# Mutating a minibinder against an OsmC family peroxiredoxin

The starting design was a 92-residue minibinder against an OsmC family peroxiredoxin from an unclassified Variovorax. All structures and binding effects here came from computation, not measurement.

Target sequence: MLSCALAACTTMTLCHHADSKGWAVTRIRTAVDHRKDKSRSPADVFTRSIAVDGALDDAQRAQLAEVAEQCPVHRTLARGTGFDGVTLEPDERIGASEATS

Starting design: PNPAADDERVEVEIDLKTRTAAFRPSSSSSSSEILKIIAEVVSPFLKYILENKGKKSEELDKIEEKLKEIAKGGPADDAAAVFEAFINFYQN

Folding the sequences together gives this model.
Amino acid sequence: MLSCALAACTTMTLCHHADSKGWAVTRIRTAVDHRKDKSRSPADVFTRSIAVDGALDDAQRAQLAEVAEQCPVHRTLARGTGFDGVTLEPDERIGASEATS
Amino acid sequence: PNPAADDERVEVEIDLKTRTAAFRPSSSSSSSEILKIIAEVVSPFLKYILENKGKKSEELDKIEEKLKEIAKGGPADDAAAVFEAFINFYQN
Repeated sequence: MLSCALAACTTMTLCHHADSKGWAVTRIRTAVDHRKDKSRSPADVFTRSIAVDGALDDAQRAQLAEVAEQCPVHRTLARGTGFDGVTLEPDERIGASEATS
Repeated sequence: PNPAADDERVEVEIDLKTRTAAFRPSSSSSSSEILKIIAEVVSPFLKYILENKGKKSEELDKIEEKLKEIAKGGPADDAAAVFEAFINFYQN
């Protein structure tokens, strides 16, 4: 599931950047692989393979690779997150009807 | 040996010439759960991009309606429909 979010976010970030620069991009394919590497902390490793079609030179392609790391999902995963805990709410269809006890 | 128990691959592909998209989820994941996460993560990003292109009202409404249907657990191909709506916006 995080791989899906990262793939979607990356693809749209690249499309947006190329459009804002007026670059002639015709196709973007982002593949995200997720693996566990027990020699690391954190052990979860995400790898992206990005193919971009269009009339782009090497400098433009290098900039797109840098921009891929700027997508919001990448940045959130890279810095880590906090958790305030979990709340289990009642079923709206059932719990609310029976809450008169 | 492949540490394959946790390996997964997901692809998103957009083709701006043909205005098509493909979403290829991992076979190990529930497609309805993946679609909900895509809708919840992608919706604010799409809205931001579309607003910055100056196309807000009716095209954004169509995309938001598709995302609502995906979040309800609609057909498995609805994630591709989100990207195709996004592509149609850029082609105008």

The binder's first strand paired with a target strand through backbone hydrogen bonds, which ran from target T26 to H34. Its first and third helices covered a neighboring target helix, including M12, C15 and H16. Each candidate was made from, and compared with, the incumbent, the best design so far. All mutations were in the binder.

## V10I

With the binder carrying V10I, predicted affinity fell. Binder V10 had rested against target S3 and C4 while pairing its backbone with target V32. The candidate could not be placed reliably, so crowding by isoleucine's extra carbon was only a possible cause. The incumbent stayed.

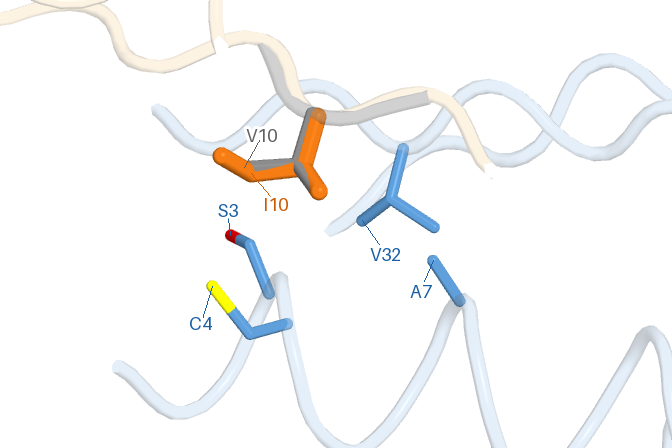
V10I beside target S3, C4, A7 and V32, with the old side chain gray, the new one orange and target residues blue. Here and below, any dashes link polar atoms that lie close in one sampled model; the text counts only contacts that most of the models share.

## I37A, N52D and Y90M

Following I37A, N52D and Y90M, computed affinity stayed about the same, and none was kept. In the first helix, A37 held target M1 but lost A5, while position 52 still only grazed target H16. In the third, M90 covered target C15, H16 and D19 as tyrosine had. Elsewhere, binder E8 lost its backbone bond to target H34, and binder L16 reached target C15.

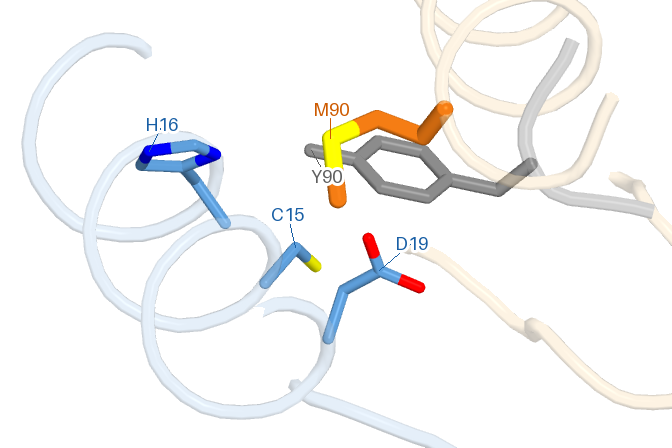
Y90M beside target C15, H16 and D19.

## D7S, F45M, P75K and Y90M

For D7S, F45M, P75K and Y90M, predicted binding was stronger, and this candidate became the incumbent. In the first helix, M45 kept target P72 and traded M12 and T13 for C9, while binder M90 preserved tyrosine's contacts. In the loops, S7 brushed target D33, H34 and R35, and K75 made no lasting contact. Flexible methionines may have fitted better than rings, or removing a negative charge near target D33 may have helped.

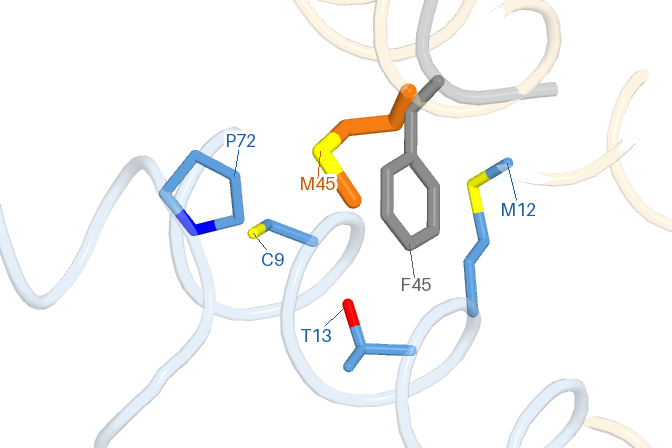
F45M beside target C9, M12, T13 and P72.

## I37A and I49V

When the binder carried I37A and I49V, its modelled affinity fell, and both were dropped. Each shortened a first-helix side chain: A37 only skimmed target M1, C4 and A5, and V49 kept target H16 but lost M12. Reduced nonpolar packing was a plausible cause.

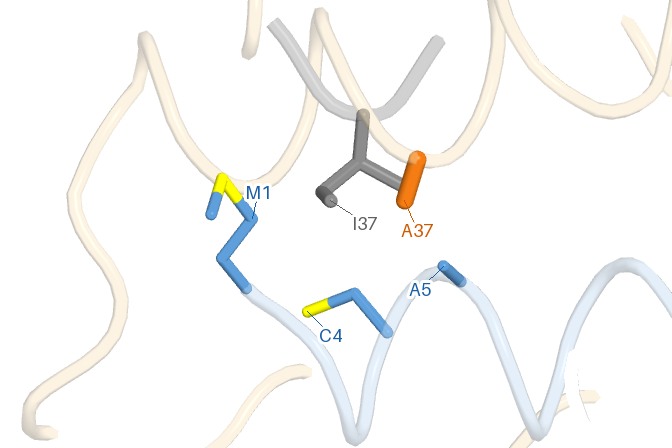
I37A beside target M1, C4 and A5.

## P44M, Y48M and F83L

After P44M, Y48M and F83L, expected affinity increased, and all were carried forward. First-helix positions 44 and 48, previously without stable contacts, both reached target P72, whose nonpolar ring suits methionine. Third-helix L83 touched target A8 and M12 more lightly than phenylalanine had, while binder V41 gained both. The added packing may have outweighed losses such as the salt bridge from binder K53 to target D19.

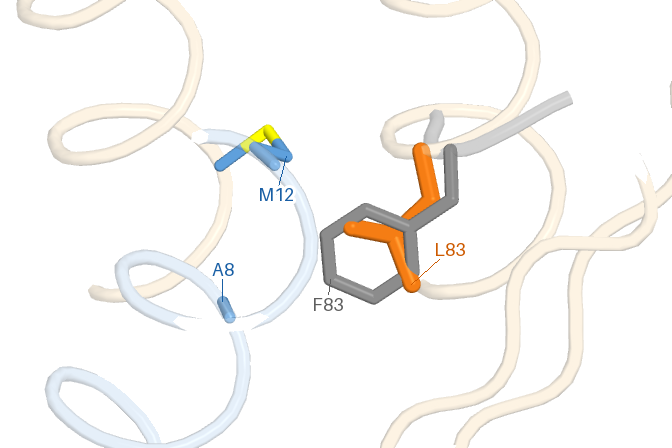
F83L beside target A8 and M12.

## P1G and S43I

For P1G and S43I, computed binding was stronger, making this the new incumbent. Neither the binder's first residue nor position 43 in its first helix held a consistent target contact, before or after. The contacts did not explain the gain.

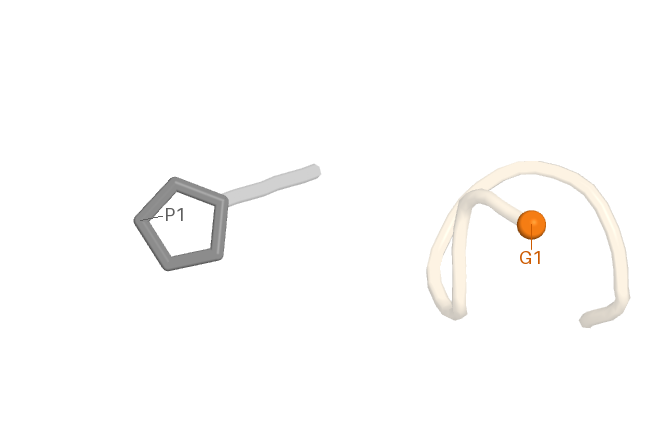
P1G, with the old binder laid onto the new pose and no target residue close enough to draw.

## E33K, M45F and F86K

With E33K, M45F and F86K in the binder, predicted affinity fell sharply, and the incumbent stood. Binder E33 had touched target M1; binder M45 had covered target M12, T13 and P72; and binder F86 had also met target M12. No dependable pose emerged. Burying lysine's charge against methionine could have been costly, although the other mutations could not be excluded.

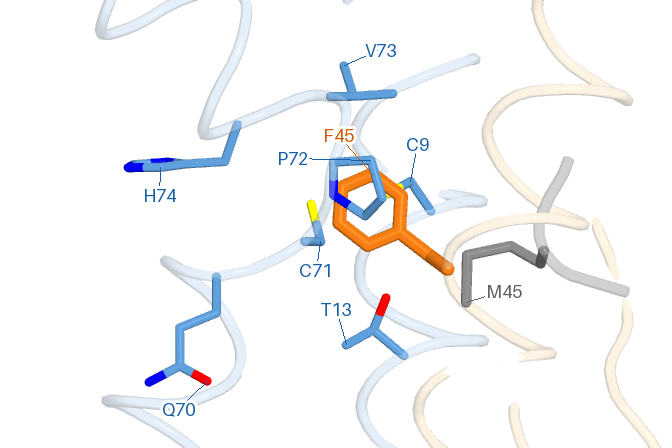
M45F, with the candidate laid onto the earlier design's pose, near target C9, T13, P72 and V73.

## E8D, E11S and I37V

Following E8D, E11S and I37V, modelled affinity roughly stayed put, as did the incumbent. On the strand, D8 lost the backbone bond to target H34, while S11 still met target A31. Binder V37 retained target M1 and A5. A new hydrogen bond from binder V12 to target T11 may have offset the loss.

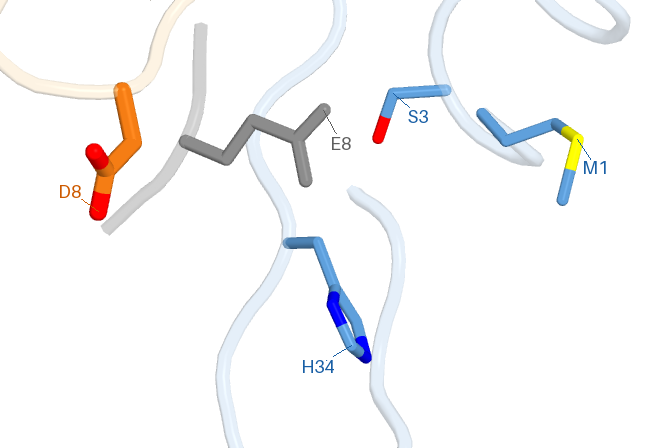
E8D beside target M1, S3 and H34.

## E40P

For E40P, predicted binding was weaker, and glutamate was retained. Neither residue steadily touched the target, but proline lacks the backbone hydrogen that a helix relies on and may have distorted the first helix. Consistent with that, binder I38 replaced I34 against target C4, and binder V41 lost target A8.

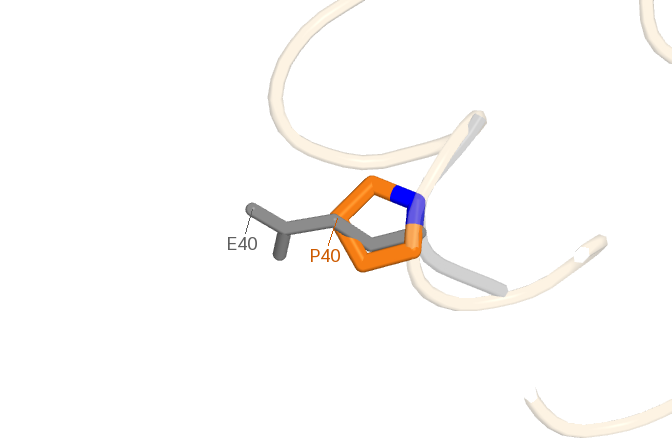
E40P, with no target residue near enough to show.

## E8W, V41W and M90Q

When the binder carried E8W, V41W and M90Q, computed affinity fell steeply, and the candidate was discarded. Binder W8 kept the backbone bond to target H34. Binder V41 had nestled among target A5, A8, C9 and M12, whereas tryptophan met A5 and V73, and binder M44 lost target P72. Binder Q90 hydrogen-bonded to the backbone of target C15 but left H16. Excess bulk at 41 was a likely contributor, though never tested alone.

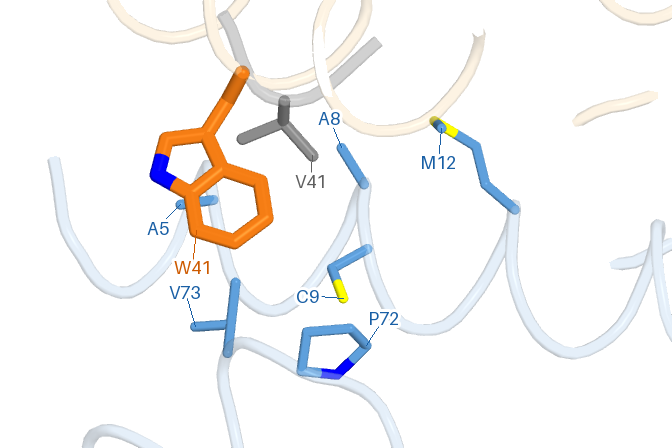
V41W among target A5, A8, C9, M12, P72 and V73.

## V42A

After V42A, expected affinity increased, and the mutation joined the incumbent. Alanine still reached target M12 from the first helix. Binder Q91 gained a hydrogen bond to target D19, although binder L16 and V41 lost target V25 and M12, respectively. The smaller side chain perhaps let the helices settle more comfortably.

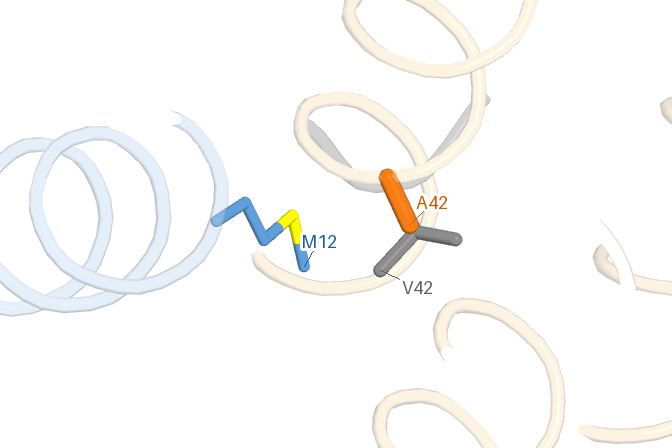
V42A beside target M12.

## E8T, R9F and F86L

For E8T, R9F and F86L, modelled binding was far weaker, and none was adopted. Binder T8 kept its backbone pairing, and binder L86 still met target M12. Phenylalanine at 9, however, gave up arginine's salt bridge to target D33 and lay against A31. That lost charge pair was one suspect; the smaller side chain at 86 was another.

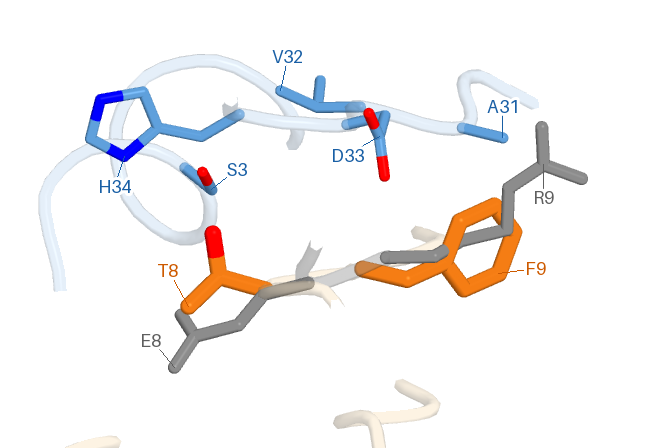
E8T and R9F beside target S3, A31, V32, D33 and H34.

## I49V

With the binder carrying I49V alone, predicted affinity fell, so isoleucine stayed. Valine still touched target H16, but the bond from binder Q91 to target D19 disappeared. Isoleucine's extra carbon may have supported this end of the interface, suggesting that I49V also contributed to the earlier decline alongside I37A.

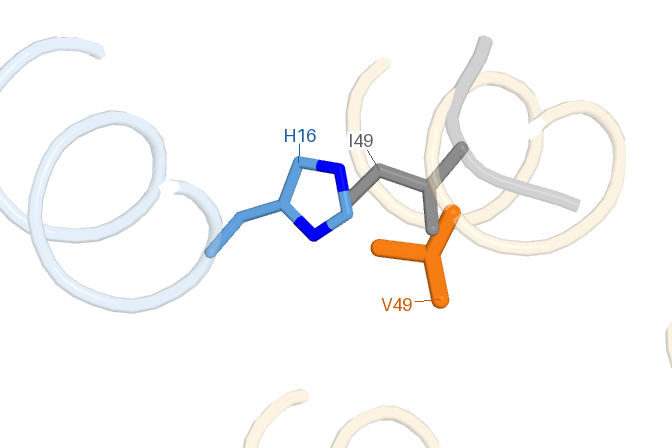
I49V beside target H16.

## K47R

Following K47R, computed affinity was essentially unchanged, and the incumbent remained. The swap preserved a positive charge at a first-helix position where neither residue steadily engaged the target.

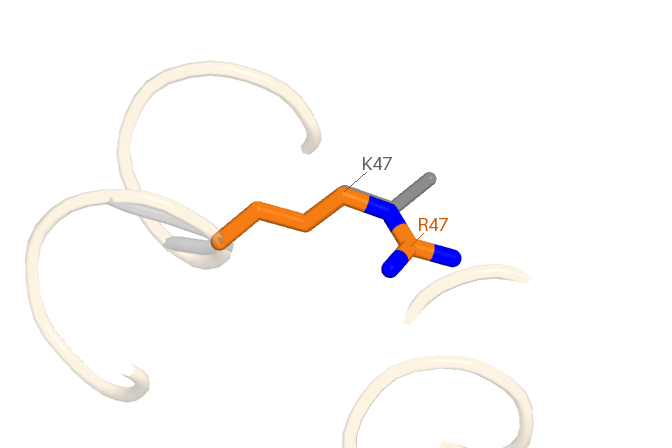
K47R, with no target residue close enough to draw.

## K62R

For K62R, predicted binding was about steady, and lysine was kept. This second-helix position had no persistent target contact with either side chain, so arginine presumably had little to offer.

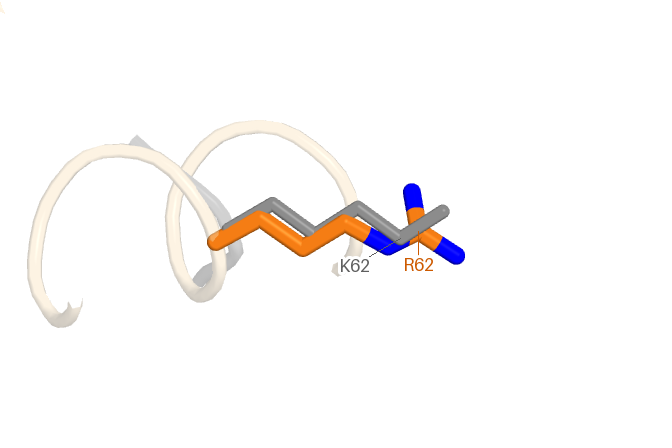
K62R, with no target residue near enough to show.

## S7A, E13A, A42L and M90A

When the binder carried S7A, E13A, A42L and M90A, modelled affinity fell sharply, and the incumbent stood. Binder A7 brushed target H34. Binder A13 kept target R29 but lost the salt bridge to R27. Binder L42 still met target M12, adding bulk where trimming had helped. Binder A90 lost target C15 and D19 and scarcely reached H16. Lost charge pairing, crowding and thinner packing could each have contributed.

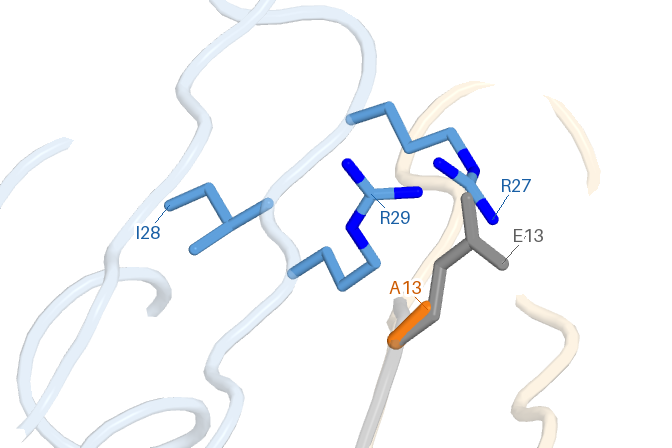
E13A beside target R27, I28 and R29.

## The final design and what the target favored

The best design was the V42A candidate, predicted to bind far better than the start, with a confidently modelled interface. It carried P1G, D7S, V42A, S43I, P44M, F45M, Y48M, P75K, F83L and Y90M.

Final design: GNPAADSERVEVEIDLKTRTAAFRPSSSSSSSEILKIIAEVAIMMLKMILENKGKKSEELDKIEEKLKEIAKGGKADDAAAVLEAFINFMQN

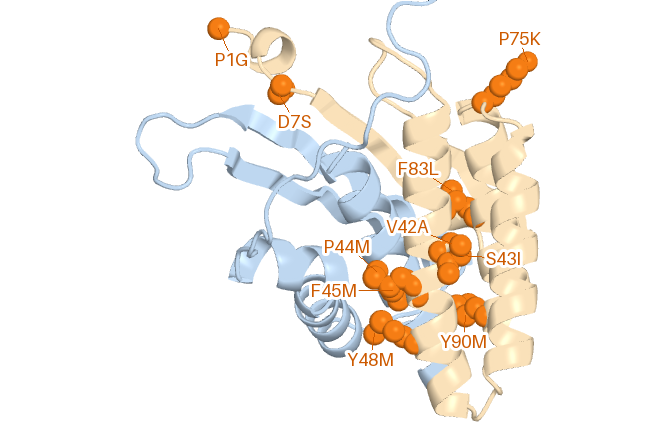
The whole final complex, with the target pale blue, the binder pale orange and side chains that differ from the start as orange spheres.

The predictions favored a paired binder strand with nonpolar V10, V12 and I14 facing the target helix, and charged R9 and E13 meeting target D33 and R27. On the binder's helices, they favored compact V41, small A42 against target M12, and isoleucine over valine at 49. The best design also placed methionines at 44, 45 and 48 around target P72, F86 against target M12, and a long side chain at 90 across target C15, H16 and D19, while polar binder Q91 bonded to that D19.

The predictions disfavored isoleucine at 10 and proline at 40. Less certainly, because these mutations came in groups, they argued against bulk at 41 or 42, charge at 86, alanine at 90, and removing the charge at 9 or 13.